# Minibinder variants against a YCII-related domain-containing protein

The target is a YCII-related domain-containing protein from Actinomycetes.

Target sequence: MAHHVVLYRYTDDVTARDDARADHRSYLSTLLDSGELLVSGPTNGSDGVGAMLIVNAESADRVAELLDVDPFATRGVIAERTILEYTVVFGSVG

Starting binder sequence: MNFLELLEAIDRTAPDPRNREPARKFRRVYLRAQGDPRSARAIRVNGYRAFRWKLEEALRSGKARAFGGRRAARRLLRAVDELARAD

Predicted complex (target, then binder):
Amino acid sequence: MAHHVVLYRYTDDVTARDDARADHRSYLSTLLDSGELLVSGPTNGSDGVGAMLIVNAESADRVAELLDVDPFATRGVIAERTILEYTVVFGSVG
Amino acid sequence: MNFLELLEAIDRTAPDPRNREPARKFRRVYLRAQGDPRSARAIRVNGYRAFRWKLEEALRSGKARAFGGRRAARRLLRAVDELARAD
């Protein structure tokens, strides 16, 4: 088991993202309840609107499996996804 | 019909490998969730919504060949709706 940072950059289709948001949050809530999701929140940067998640899983492949069925993914509103193994050196997550 | 049978039906009627990947991804994550009824149900509900959206889009855009043709796509859509209602 390891922490993984996931970074999303969303497409420009705000309507599609808004339409999928409730289902997306419902799915993430189940991952939060299972302990697989530790942190999730929106980001806003020079490349536009996105999100950062921290997922606890045995591998990056497992992280991809869990997130491939996220309503944001199945509805095509994620333009880019990055998965990075992450080690907490200072502070705490969760 | 159950959720796994729905996924198998989608996989068999979508001859293009690109259209089979979503059903296979749902199957993989769903099988690993069997020990947690809440997670398993969440995955089923996500699946019903995802495939309903994909089937409706394919029918609306004239791309039902992705699911084996218009009649096959409508049959799958009815199956999705029946399973979602029962769940």
């Amino acid at each position: 088991m390891a922490h993984h940072v996931v970074l999303y950059r969303y497409t420009d289709d705000v309507t599609a993202r808004d339409d999928a948001r409730a289902d997306h949050r419902s799915y993430l809530s189940t991952l939060l309840d299972s302990g697989e999701l530790l942190v999730s929140g929106p980001t806003n940067g020079s490349d536009g609107v996105g999100a950062m998640l921290i997922v606890n899983a045995e591998s990056a492949d497992r992280v991809a499996e869990l997130l491939d069925v996220d309503p944001f993914a199945t509805r095509g509103v994620i333009a880019e996804r990055t998965i990075l193994e992450y080690t907490v050196v200072f502070g705490s997550v969760g | 019909m159950n959720f796994l049978e729905l996924l198998e039906a989608i996989d068999r009627t979508a001859p293009d490998p690109r259209n089979r990947e979503p059903a296979r991804k749902f199957r993989r994550v769903y099988l690993r969730a069997q020990g947690d009824p809440r997670s398993a149900r969440a995955i089923r509900v996500n699946g019903y919504r995802a495939f309903r959206w994909k089937l409706e889009e394919a029918l609306r855009s004239g791309k039902a060949r992705a699911f084996g043709g218009r009649r096959a796509a409508r049959r799958l859509l009815r199956a999705v709706d029946e399973l979602a209602r029962a769940d």

All structures here are computed, and every statement about binding is a prediction from a modelled interface, not a measurement.

## 1. Position 26

Binding after the mutation F to W at position 26 is predicted to be much weaker. In the parent sequence, F26 on binder helix 2 rests against target V69 and T74. With tryptophan, the model finds no reliable placement for the binder, perhaps because the larger ring fits poorly here. The mutation is dropped.

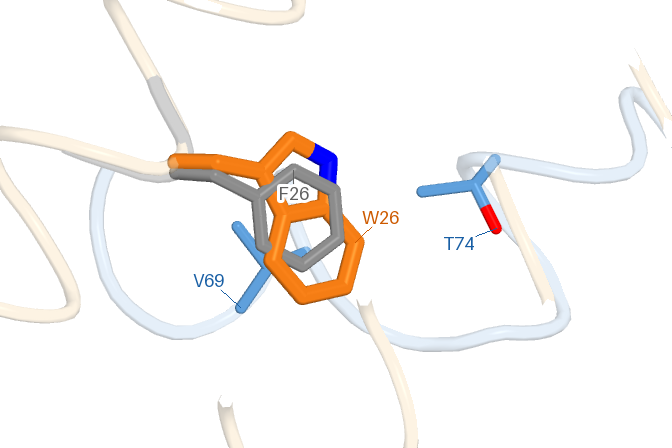
F to W at position 26, overlaid on the parent pose, with the old side chain in gray, the new one in orange and target V69 and T74 in blue. The close-ups each come from a single predicted structure, whose polar contacts are dashed; a bond that most other predictions lack is treated as absent in the text.

## 2. Positions 28 and 49

Our model estimates that R to Y at position 28, together with R to H at position 49, greatly diminishes binding. Binder R28 on helix 2 only grazes target E65, while R49 on helix 3 forms a salt bridge with target D23. The candidate has no dependable bound structure, and the two effects cannot be separated. Neither mutation is kept.

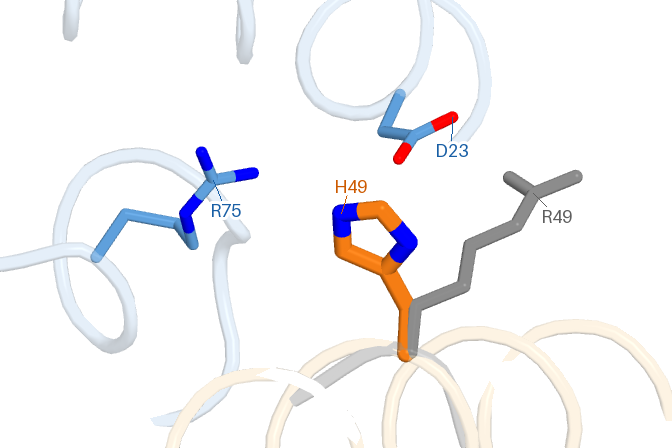
R to H at position 49, overlaid on the parent pose beside target D23 and R75.

## 3. Position 29

As a variant of the parent sequence, the candidate with V to W at position 29 is predicted to be a much weaker binder. The valine on helix 2 fits against the hydrophobic target residues L66 and V69. Tryptophan may be too bulky for that space, though its pose is uncertain. Valine stays.

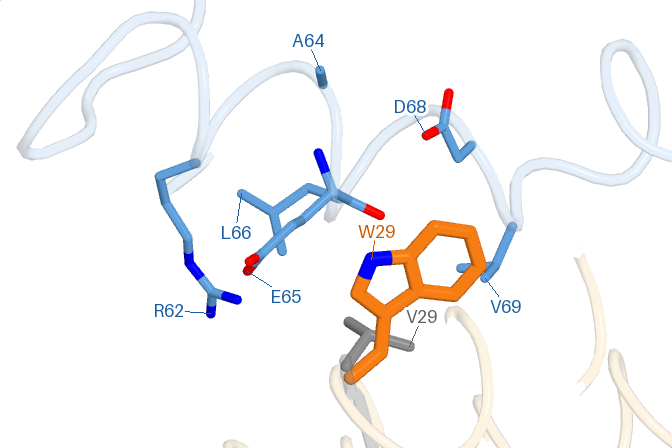
V to W at position 29, overlaid on the parent pose near target E65, L66 and V69.

## 4. Position 32

Predicted binding after R to E at position 32 is weaker. Binder R32 on helix 2 makes salt bridges with target E58 and E65, despite lying near the positive target R62. Glutamate would plausibly repel both acidic partners, but the candidate cannot be placed with confidence. The parent sequence stands.

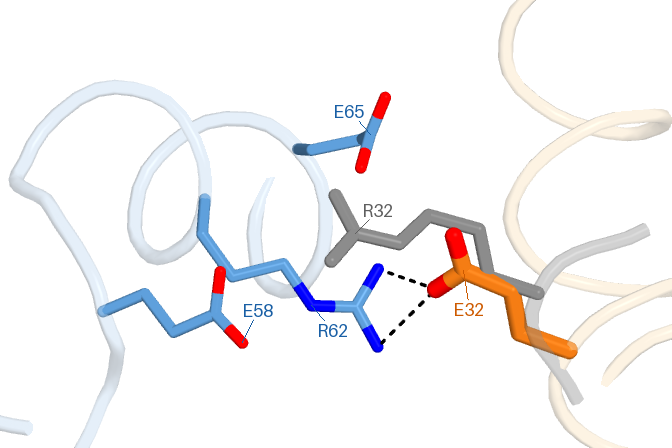
R to E at position 32, with target E58, R62 and E65.

## 5. Position 28

Our model estimates that R to N at position 28 greatly boosts binding. The arginine only brushes target E65, and the asparagine makes no lasting contact with the target, so the contacts do not explain the gain. This candidate becomes the parent sequence.

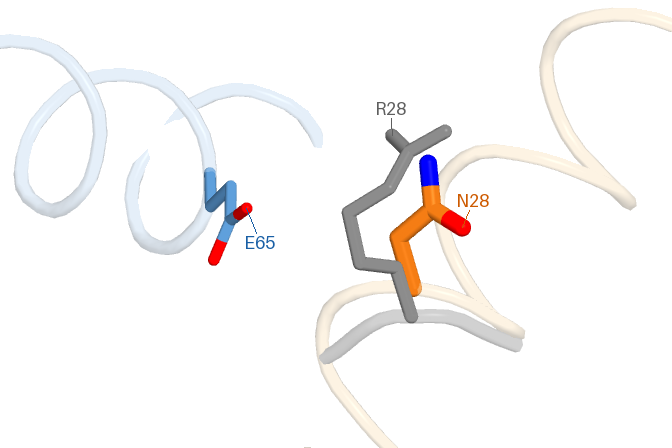
R to N at position 28, with target E65.

## 6. Positions 32 and 42

With R to L at position 32 and A to T at position 42, the candidate is expected to be a much weaker binder than the parent sequence. Leucine cannot make the arginine's salt bridges to target E58 and E65. Threonine adds a branched side chain where binder A42, on helix 3, meets target T30. Either could matter, and no trustworthy pose emerges. Both are discarded.

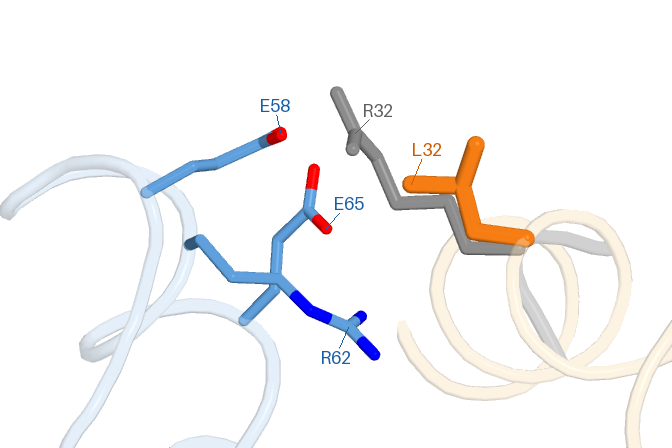
R to L at position 32, overlaid on the parent pose beside target E58, R62 and E65.

## 7. Position 80

Binding after V to I at position 80 is computed to be weaker. This position is on binder helix 5, and neither side chain has a steady contact with the target. Elsewhere, binder A50 gains packing against target T74, which does not account for the decline. Valine is retained.

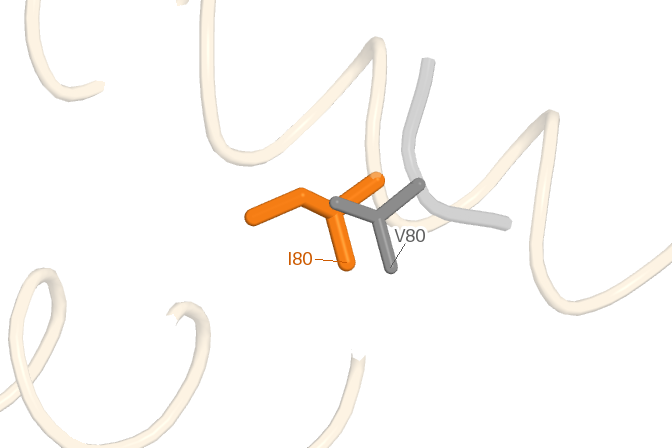
V to I at position 80, with no target residue close enough to draw.

## 8. Position 39

Our model estimates that S to L at position 39 boosts binding. The serine on helix 3 scarcely reaches target S34, whereas leucine packs against target T30. Binder A42, R49 and A50 also gain packing against target Y27, D23 and T74, respectively, while binder K54 loses a hydrogen bond to the backbone of target T74. The larger nonpolar side chain may help seat the helix. L39 joins the parent sequence.

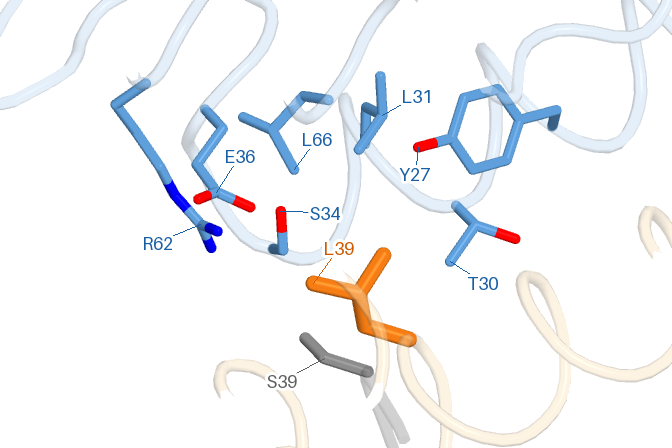
S to L at position 39, with target residues including Y27, T30, L31 and S34.

## 9. Position 26

The candidate with F to M at position 26 is modelled as a much weaker binder than the parent sequence. Its bound arrangement is unresolved. Methionine is hydrophobic, but its flexible chain may be a poor substitute for a flat ring against target V69 and T74. Phenylalanine stays.

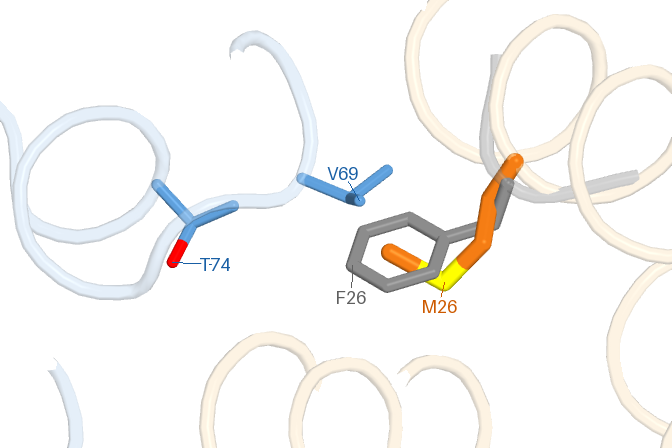
F to M at position 26, overlaid on the parent pose beside target V69 and T74.

## 10. Position 49

Predicted binding after R to N at position 49 is about the same. The arginine lies against target D23 and pairs with its charge, while the shorter, neutral asparagine hardly reaches it. That salt bridge therefore seems dispensable in this background. The parent sequence keeps R49.

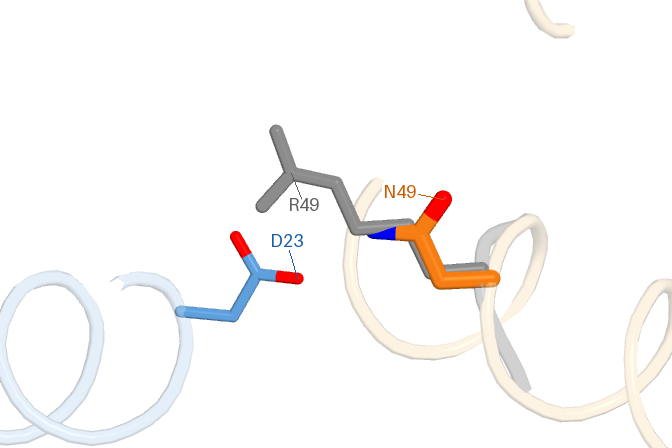
R to N at position 49, with target D23.

## 11. Position 26

Our model estimates that F to W at position 26, now in a binder carrying N28 and L39, diminishes binding. This time tryptophan does settle against target V69 and T74, just as phenylalanine does. The partners are unchanged, so the difference may lie in how well each ring fits. The mutation is dropped again.

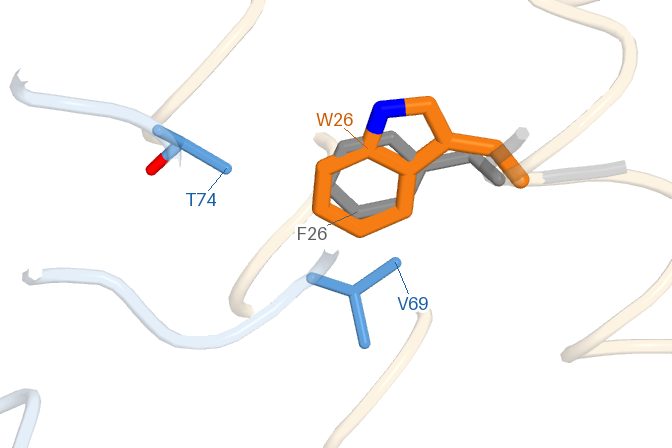
F to W at position 26, with target V69 and T74.

## 12. Positions 32 and 46

With R to Y at position 32 and N to G at position 46, the candidate is predicted to be a much weaker binder. Tyrosine lacks the charge that pairs with target E58 and E65. Binder N46 on helix 3 sits against target Y27 and P71 and hydrogen bonds to the backbone of target V69. Glycine removes that side chain and could loosen the helix. The pose is unreliable, and neither mutation can be blamed alone. Both are rejected.

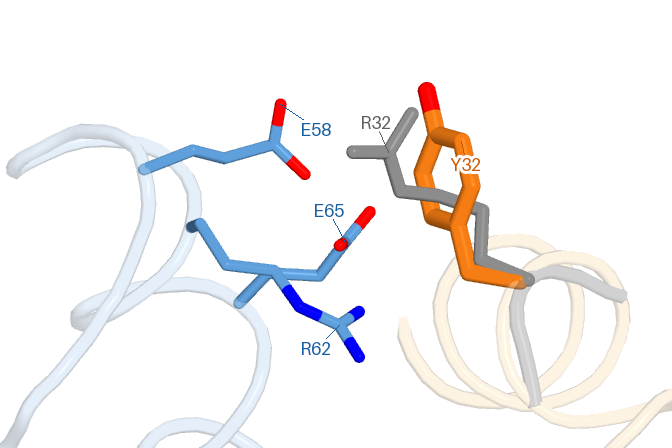
R to Y at position 32, overlaid on the parent pose beside target E58, R62 and E65.

## 13. Position 26

Binding after F to V at position 26 is predicted to be much weaker. The model gives no convincing complex. Valine is probably too short to cover target V69 and T74 as the phenyl ring does. The parent sequence is unchanged.

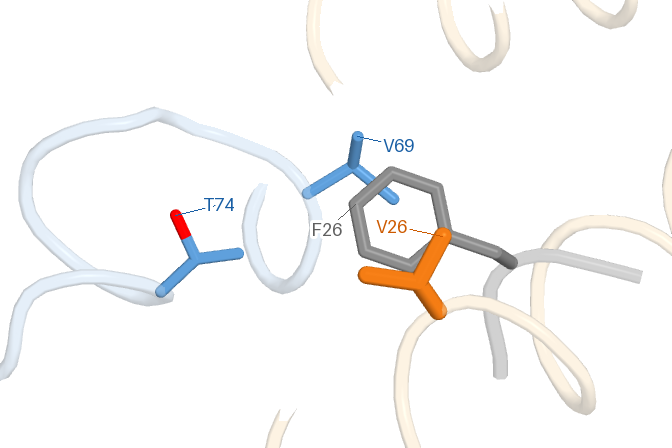
F to V at position 26, with target V69 and T74.

## 14. Position 38

Our model estimates that R to N at position 38 leaves binding roughly unchanged. Binder R38 on helix 3 lies against target D33 in a salt bridge, whereas asparagine only skims target T30. Binder R32 also loses its bridge to target E58, which suggests that neither pairing is essential. The mutation is not carried forward.

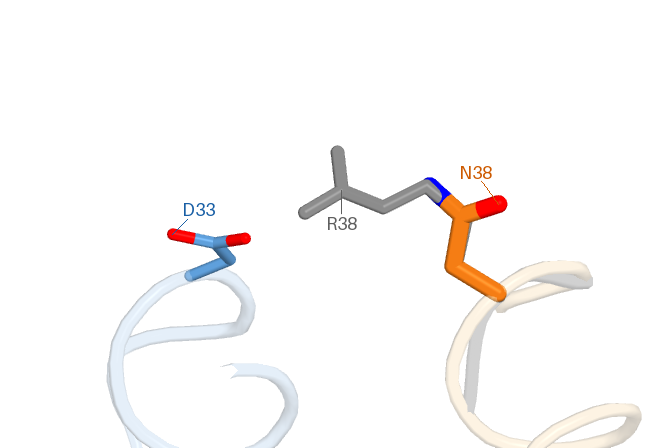
R to N at position 38, with target D33.

## 15. Position 38

As a variant of the parent sequence, the candidate with R to I at position 38 is expected to be a weaker binder. Like asparagine, isoleucine gives up the bridge to target D33 and grazes target T30, so that loss alone is an unlikely cause. Binder R32 gains packing against target E65, and binder D36 comes close to target E36. Repulsion within the latter pair, or a hydrophobic group at a polar site, may be responsible. Arginine stays.

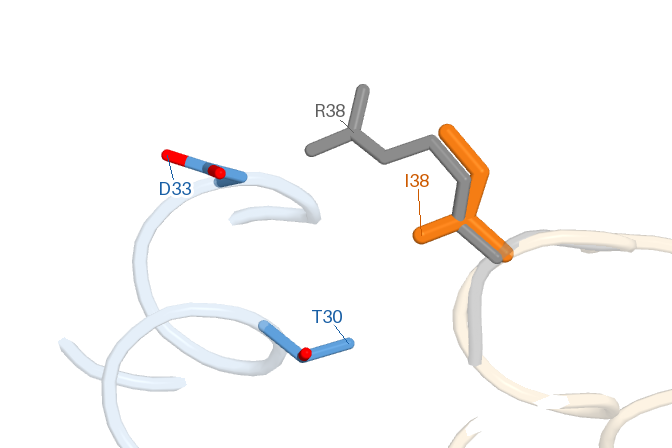
R to I at position 38, with target T30 and D33.

## 16. Positions 22 and 45

Binding after P to M at position 22 and V to K at position 45 is predicted to be stronger. On helix 2, methionine reaches target T74, where proline had no stable target contact. On helix 3, neither valine nor lysine engages the target steadily. The added packing is a plausible contributor, but neither mutation is tested alone. Both are kept.

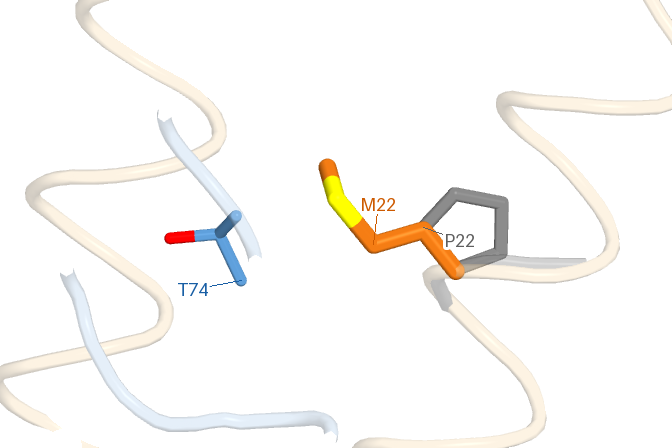
P to M at position 22, with target T74.

## The final design

Candidate 16 is the best overall, carrying M22, N28, L39 and K45. It is predicted to bind much more strongly than the starting binder, and its interface is modelled with confidence.

Final binder sequence: MNFLELLEAIDRTAPDPRNREMARKFRNVYLRAQGDPRLARAIRKNGYRAFRWKLEEALRSGKARAFGGRRAARRLLRAVDELARAD

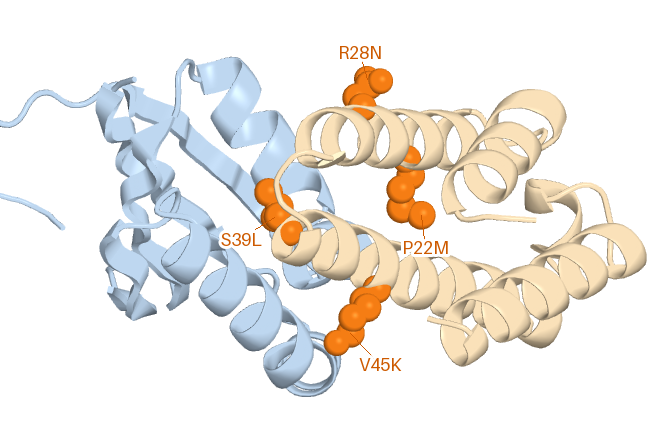
The final complex, with the target in pale blue, the binder in pale orange and side chains that differ from the start as orange spheres.

## What this target wants from a binder

The predictions favor closely fitted nonpolar side chains on binder helix 2. F26 and V29 together cover target L66, V69 and T74, and binder M22 adds packing at that threonine. Positive residues flank this patch: binder K25 pairs with target D68, and binder R32 with target E58 and E65. Asparagine is favored over arginine at position 28, for reasons the contacts do not reveal.

On helix 3, the predictions favor leucine over serine at position 39, where it joins binder A42 against target T30. Binder N46 supplies packing and a hydrogen bond to the target backbone, although positions 42 and 46 are only mutated alongside position 32. Binder A50 and W53 rest on target T74 and R75 and are never varied. The arginines at positions 38 and 49 form salt bridges, yet each can give way to asparagine with little predicted change.

The predictions argue against replacing binder F26 with tryptophan, methionine or valine, placing tryptophan at position 29, reversing the charge at position 32, or using isoleucine at position 38 or 80.